# Fitting a minibinder to a VOC family protein

The target was a protein from Pseudomonadota belonging to the vicinal oxygen chelate (VOC) family. Its site combined an exposed strand edge, a neighbouring aromatic patch and several polar loops.

Target sequence: MLDHVGIHTNQLPLMKGFYENALAPLGYEKIYEHEDGAGFGQNGEISLWIVSTGATGRGINIALQSEDRVGVVRFYNAAMAEGATSSGGPALRPQFHPDFFAAFVIDPDGNNLSAICRSPE

Starting binder, 82 residues: SQIVRVTVDGRPYVVVFGSASADDGAYEEAKDFVRDYIRMMRQQAEEAGEDGDDGDDITIIVVPFRASEDTAEDFEDYVRSL

Backbone model:
Amino acid sequence: MLDHVGIHTNQLPLMKGFYENALAPLGYEKIYEHEDGAGFGQNGEISLWIVSTGATGRGINIALQSEDRVGVVRFYNAAMAEGATSSGGPALRPQFHPDFFAAFVIDPDGNNLSAICRSPE
Amino acid sequence: SQIVRVTVDGRPYVVVFGSASADDGAYEEAKDFVRDYIRMMRQQAEEAGEDGDDGDDITIIVVPFRASEDTAEDFEDYVRSL
Repeated sequence: MLDHVGIHTNQLPLMKGFYENALAPLGYEKIYEHEDGAGFGQNGEISLWIVSTGATGRGINIALQSEDRVGVVRFYNAAMAEGATSSGGPALRPQFHPDFFAAFVIDPDGNNLSAICRSPE
Repeated sequence: SQIVRVTVDGRPYVVVFGSASADDGAYEEAKDFVRDYIRMMRQQAEEAGEDGDDGDDITIIVVPFRASEDTAEDFEDYVRSL
């Protein structure tokens, strides 16, 4: 059985569309679609579920590695186009690492979501 | 895929390994990524001037490295050592 993480939401259609578009620049695709959820991942393996069932909890932090800086910028732009709130646009944050290039958003449910690249390009 | 669950500085982390190929250096890059993310979290907690006590919030880190069970155990040991 593949392990994965599930995010529970009361606004499933909005959250499905948000994650589909925001994660695509990072190489994720919608692997599975169901009336009660969608699964996202790479190479046919789901890493993240968005589901409408179960108890909702406090917000979570989600950090995704990006291969390059373009991926971080495209992630940010896609997330904002889908209704994210910005917590920090694409920028170097050298206080963490000289090449630490990251963007931080808040998804429609209030979860923190970030894409981070540690490559110089 | 594998999942590693650890607590660092009282914060729960879940590392989800993806299925991108495990090429030369991908394992080391994944370790460096998590180390630098935790460094960021520590610095942000210090700058807040209090613990901020979001200890119930889980942090999910997704890395595009395909890990075997043995490699995931080594990764878990590494993260616990940070």

The binder's third strand paired with the target from Asn61 to Gln65, while its first helix lay against target Phe96, Phe100, Phe104, Ile116 and Arg118. All structures and effects on binding described here came from prediction, with none measured in a laboratory. A script chose the replacements, and each candidate was compared with its parent, the best design up to that point.

## The paired strand and the first helix

The first candidate carried A20N + E29D + Y37R + I60V. Binder Tyr37 had rested on target Ala63 and Ile116, and binder Ile60 on target Val5 and Ile62 within the strand pairing; Ala20 and Glu29 only grazed the target. Computed binding fell sharply, leaving no reliable complex. Burying a charge and shortening a hydrophobic side chain could both have contributed.

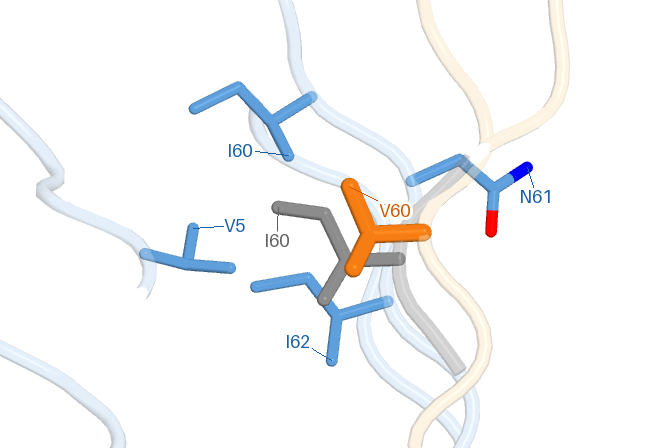
Binder I60V near target Val5, Asn61 and Ile62, with the old side chain gray, the new one orange and target residues blue. These views use one predicted model apiece and draw its polar contacts as dashes; the text counts only contacts that most of the models share.

Next came F17W + R39Q + I58R + R66Y. Binder Ile58 had touched target Ile60 and made a backbone bond to target Asn61, while binder Arg66 formed a salt bridge with target Glu45. The other two made glancing contacts. The set was predicted to be severely damaging, and the binder could not be placed with confidence. Losing a hydrophobic contact and a charge pair may have been responsible.

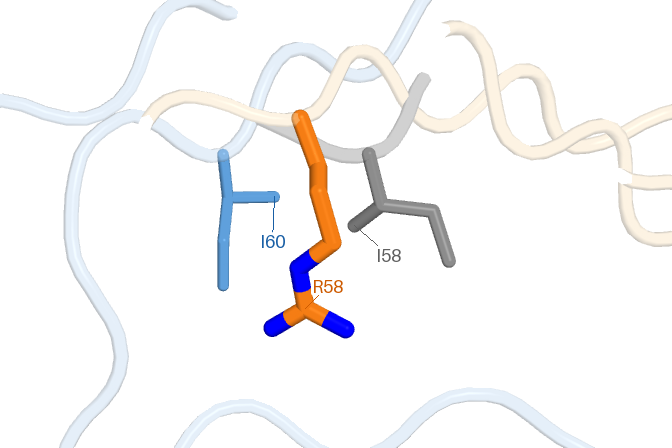
Binder I58R beside target Ile60.

R35Y changed a single helix residue, an arginine close to the like-charged target Arg118. Computed binding dropped steeply and no dependable pose emerged. Removing a repulsion might have been expected to help, so the contacts did not explain this.

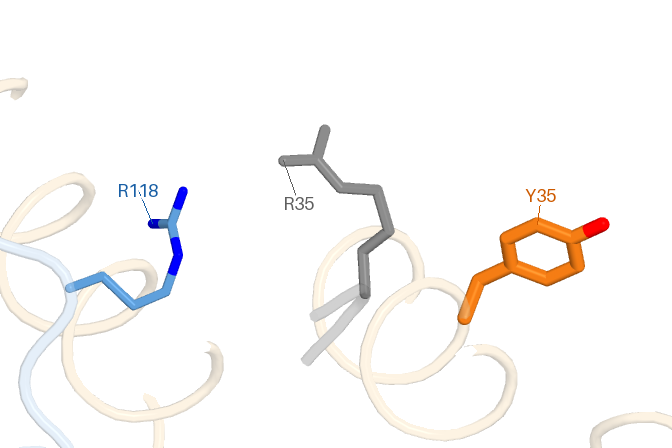
Binder R35Y near target Arg118, overlaid on the parent's pose.

## The loop after the second strand

S19G removed the side chain of binder Ser19, a residue that had hydrogen-bonded to target Gln42 and Asn43 and leaned against Glu45. The replacement was predicted to be advantageous, and this candidate became the parent. Gly19 only brushed the target, and a few contacts elsewhere disappeared, including those of binder Ser1 with target Asp3 and binder Ile58 with target Ile60. Glycine may have let the loop adopt a more comfortable backbone shape.

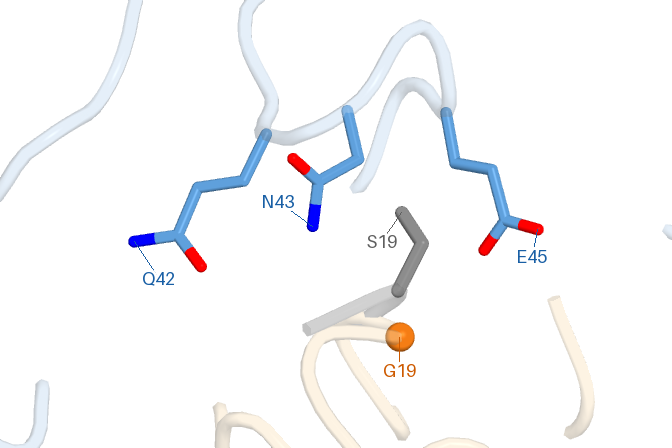
Binder S19G beside target Gln42, Asn43 and Glu45.

## The helix face and its surroundings

In F33L + I60V + R66Q + E69Q, binder Phe33 had covered target Gln65, Ile116 and Arg118, and binder Ile60 sat against target Val5 and Ile62. Arg66 now scarcely reached target Glu45, and Glu69 had no lasting contact. The predicted damage was large, with no credible docking. Shrinking two hydrophobic side chains at once may have loosened the core of the interface.

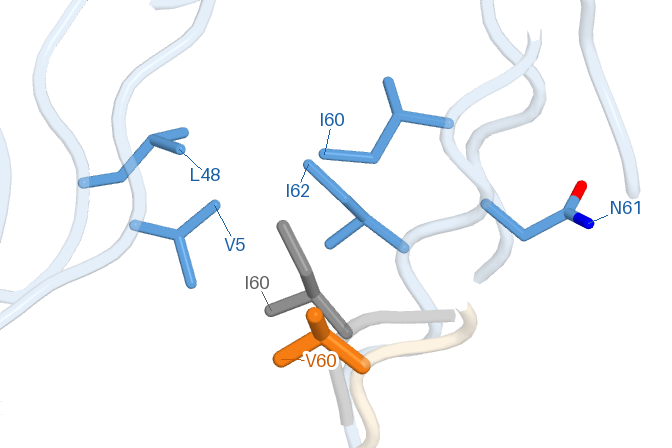
Binder I60V among target Val5, Leu48, Ile60 and Ile62.

G19S + M41I altered two binder residues in light contact, Gly19 with target Asn43 and Glu45, and Met41 with target Asn61. Computed binding went far down, and the complex became uncertain. Since the starting design had docked with Ser19, suspicion fell mainly on Ile41, whose branched side chain may have suited the helix less well.

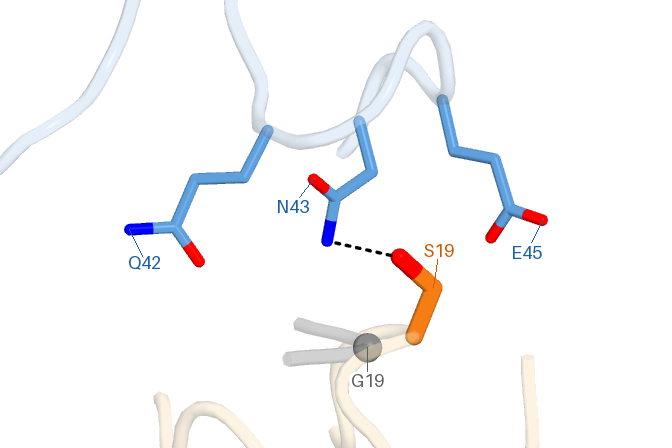
Binder G19S near target Gln42, Asn43 and Glu45.

F33L + R35Y combined changes to the binder's ring over target Ile116 and its arginine near target Arg118. The pair was predicted to be very damaging and gave no trustworthy pose. R35Y had done as much alone, so the cost of Leu33 remained unknown.

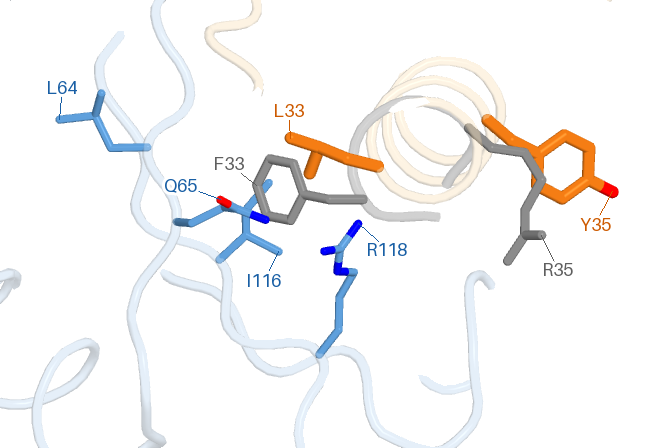
Binder F33L + R35Y facing target Leu64, Gln65, Ile116 and Arg118.

R35K kept the positive charge of binder Arg35, the neighbour of target Arg118. Computed binding went down, though less drastically than with tyrosine. Lys35 made no persistent target contact. Together, the two replacements suggested that arginine offered something beyond charge, perhaps support for the binder's own structure.

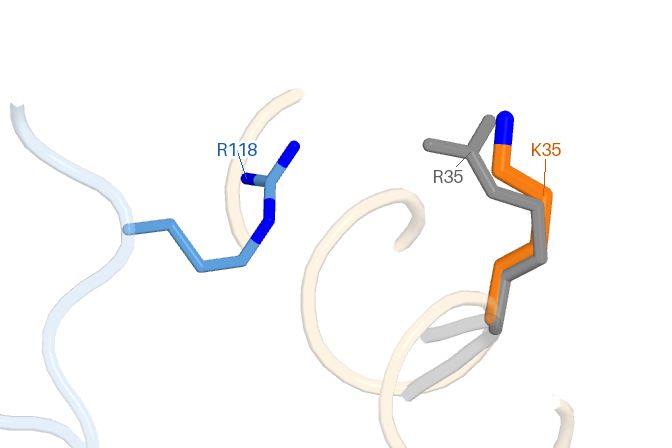
Binder R35K near target Arg118.

## The end of the third strand

Y13I + P64N replaced binder Tyr13, which had no regular target contact, and Pro64, which lay against target Gln65. Computed binding rose greatly, making this the new parent. Asn64 hydrogen-bonded to target Gln42 and Glu67 and made bonds involving the backbone with Gln65, while binder Asp32 gained a salt bridge to target Arg118. Unlike proline, asparagine has a backbone NH and a polar amide, which probably suited this strand end. Ile13 stayed out of contact, but an indirect contribution could not be excluded.

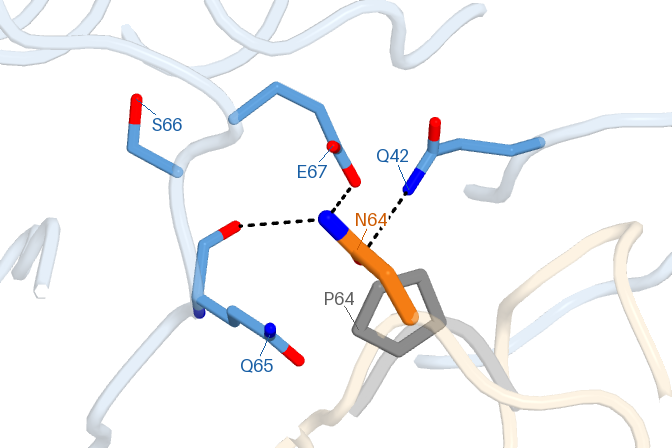
Binder P64N among target Gln42, Gln65, Ser66 and Glu67.

D32E + F33Y + I60F + N64V touched that salt bridge, the ring over target Ile116, the contact with target Val5 and Ile62, and the new hydrogen bonds. The combination was predicted to be heavily damaging, with no convincing complex. Valine lacks side-chain hydrogen bonding and phenylalanine may have crowded the strand, but their effects could not be separated.

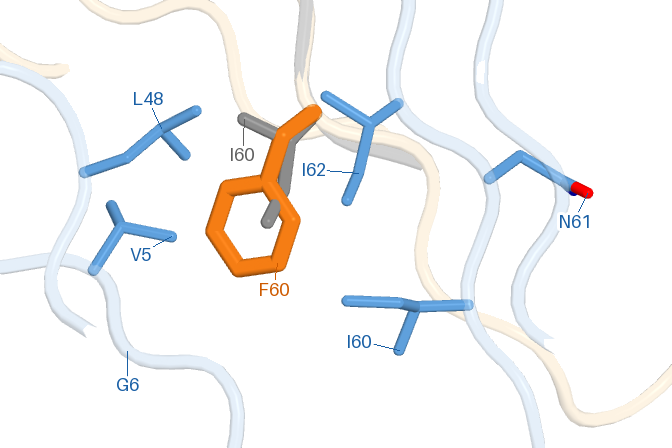
Binder I60F near target Val5, Leu48, Ile60 and Ile62, overlaid on the parent's pose.

N64S alone shortened the binder residue linking target Gln42, Gln65 and Glu67. Computed binding declined steeply. Ser64 still touched Gln65 and bonded to it through its own backbone, but lost the other hydrogen bonds. A free backbone NH was apparently not enough, and the reach of the asparagine amide seemed to matter.

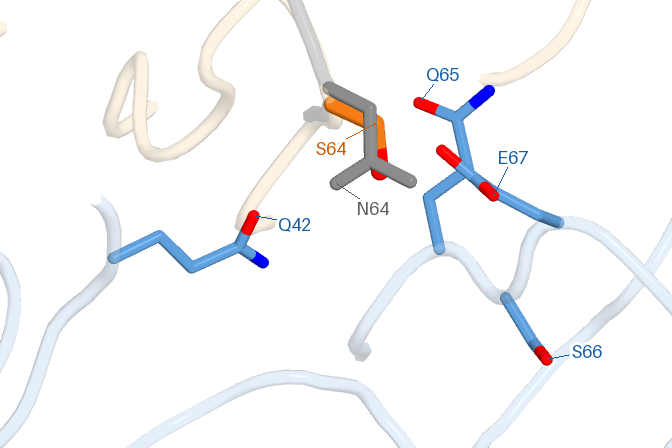
Binder N64S among target Gln42, Gln65, Ser66 and Glu67.

## The rim and the strand pairing

G18A + R39K + D57Q + D74E followed. Binder Gly18 had skimmed target Gln42 and Ser47, and Asp57 had formed a salt bridge with target Arg58 and touched Gly59; Arg39 and Asp74 had no stable contacts. The set was predicted to be advantageous, and all four replacements passed into the new parent.

Binder Ala18 met target Tyr28 and made a backbone bond to Gln42, Lys39 bonded to the backbone of target Phe96, and Gln57 settled against target Ile60. Binder Tyr37 also gained a hydrogen bond to target Asn61, while Glu74 remained out of contact. These additions may have outweighed the lost salt bridges at binder positions 32 and 57 and a lost bond from Asn64 to target Gln65, though no single replacement could be credited.

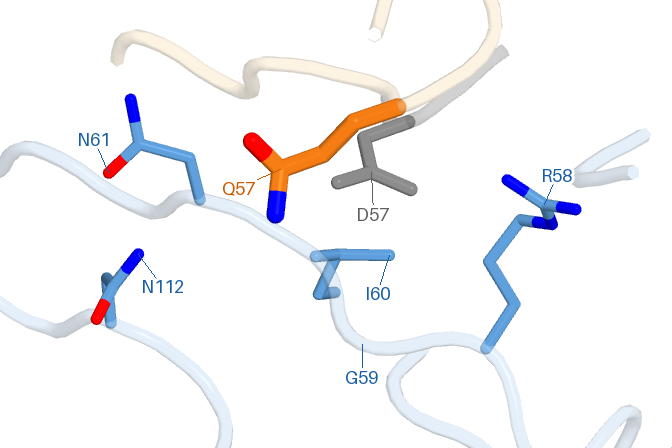
Binder D57Q beside target Arg58, Gly59, Ile60 and Asn61.

G19N + F33Y + D56Y + I60N changed binder Gly19 near target Gln42, Phe33 over target Ile116, Asp56 paired with target Arg58, and Ile60 against target Val5 and Ile62. Computed binding plunged, and no pose was reliable. Polar groups on hydrophobic surfaces were a plausible cause, as was the missing charge pair.

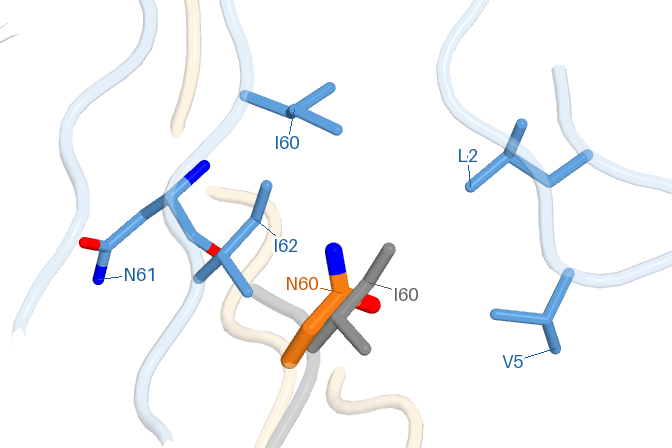
Binder I60N near target Val5, Ile60 and Ile62, overlaid on the parent's pose.

In K39R + Q44E + V62I + S68N, binder Lys39 had bonded to target Phe96, which Gln44 only grazed. Val62 had paired with target Ala63 and Gln65 and touched Leu64, while Ser68 stood clear. The changes were predicted to be tolerated, and the parent was kept. Ile62 preserved the valine's contacts, probably because both are strand-friendly, beta-branched residues. Arg39 lost its hydrogen bond, suggesting that this bond was dispensable or offset elsewhere.

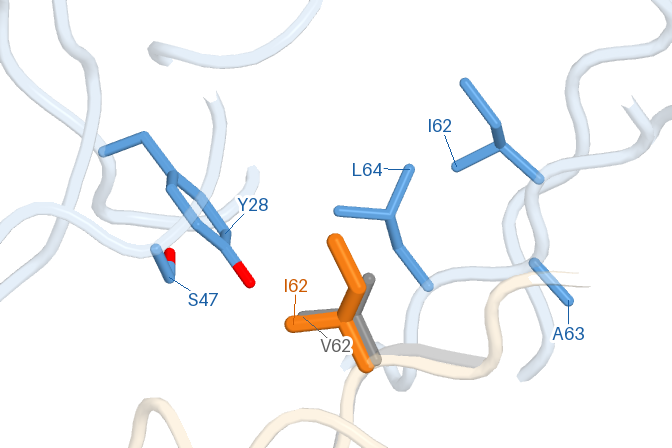
Binder V62I near target Tyr28, Ile62, Ala63 and Leu64.

A18K + D36L + M40E + V62L involved binder Ala18 against target Tyr28, Asp36 salt-bridged to target Arg118, Met40 on the aromatic patch, and Val62 in the strand pairing. Computed binding went down a long way. Lys18 traded its contacts for target Ser47, Leu36 lost the salt bridge, and Leu62 lost the backbone bond to target Gln65. Glu40 placed a charge among target Phe96, Phe100 and Phe104, which was probably costly, although any of the four could have contributed.

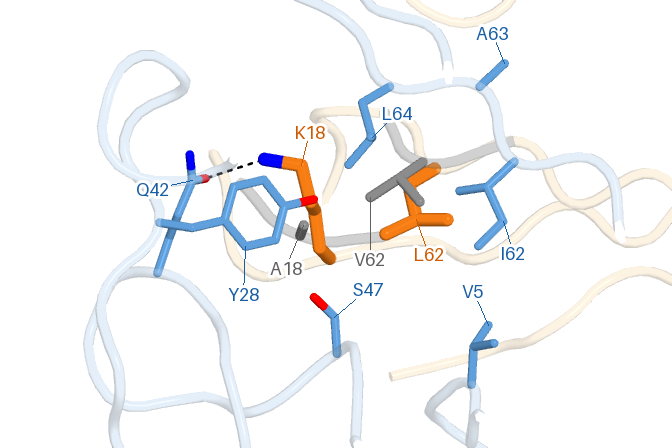
Binder V62L + A18K near target Tyr28, Gln42, Ser47 and Leu64.

## The outer edges

A20N enlarged a binder alanine resting on target Asn43. Computed binding held about level, so the parent stayed. Asn20 kept the contact, while binder Arg66 lost its salt bridge to target Glu45. The loop seemed to have room for asparagine, which made it an unlikely culprit in the first candidate.

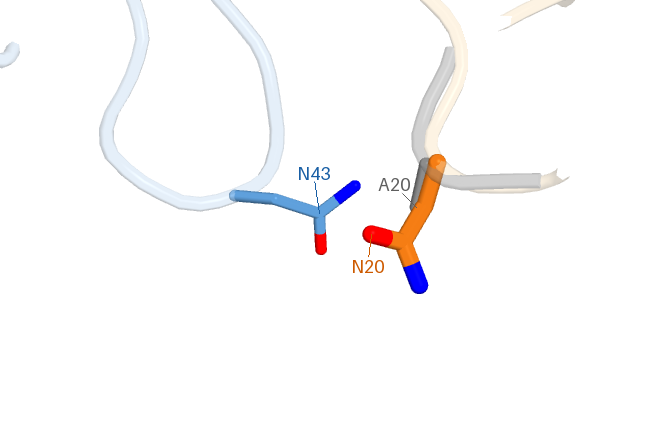
Binder A20N beside target Asn43.

R5F swapped a binder arginine that just reached target Asp3 and His4. It was predicted to be tolerated without advantage and was not carried forward. Phe5 found no consistent partner, and despite small contact gains elsewhere, the position appeared peripheral.

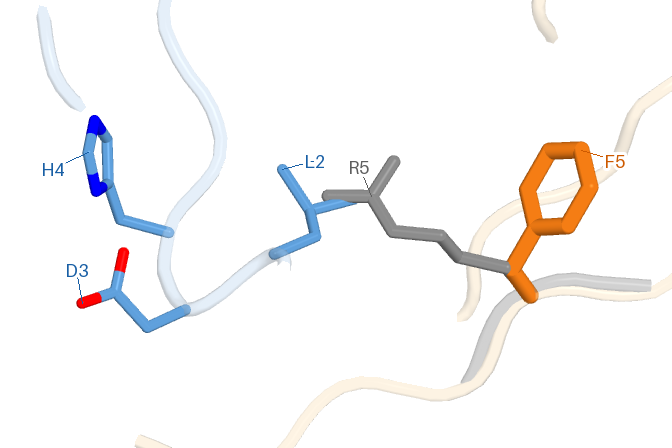
Binder R5F near target Leu2, Asp3 and His4.

## The whole interface

The best design was the twelfth candidate, carrying Y13I + G18A + S19G + R39K + D57Q + P64N + D74E relative to the start. Its computed binding was far better than the starting design's, and its interface was predicted with confidence.

Final binder: SQIVRVTVDGRPIVVVFAGASADDGAYEEAKDFVRDYIKMMRQQAEEAGEDGDDGDQITIIVVNFRASEDTAEEFEDYVRSL

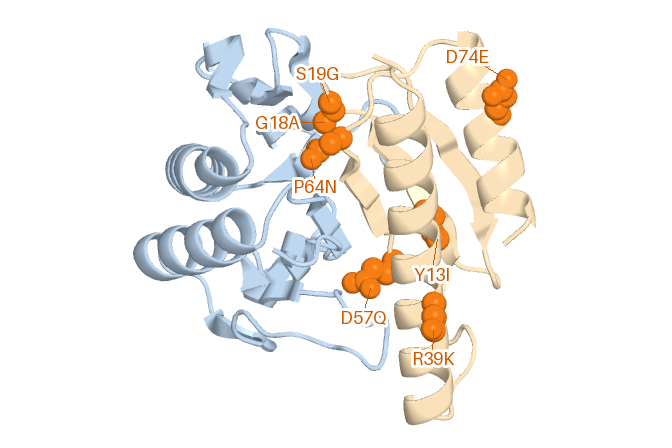
The final complex, with the target pale blue, the binder pale orange and side chains that differ from the start shown as orange spheres.

The predictions favored a binder strand paired with target Asn61 to Gln65, with isoleucine at binder position 60, valine or isoleucine at 62, and asparagine at 64 to reach target Gln42 and Glu67. On the helix, they favored keeping Phe33 and Tyr37 over target Ile116, Met40 on the aromatic patch, Asp36 opposite target Arg118, and Arg35 despite its charge. At the rim, the preferred design had small residues at binder positions 18 and 19 and acidic ones facing target Arg58.

The clearest things to avoid, according to the predictions, were serine at binder position 64 and tyrosine or lysine at 35. Charges on the hydrophobic face and changes to binder Phe33 or Ile60 also looked unfavorable, though that evidence came only from combined replacements.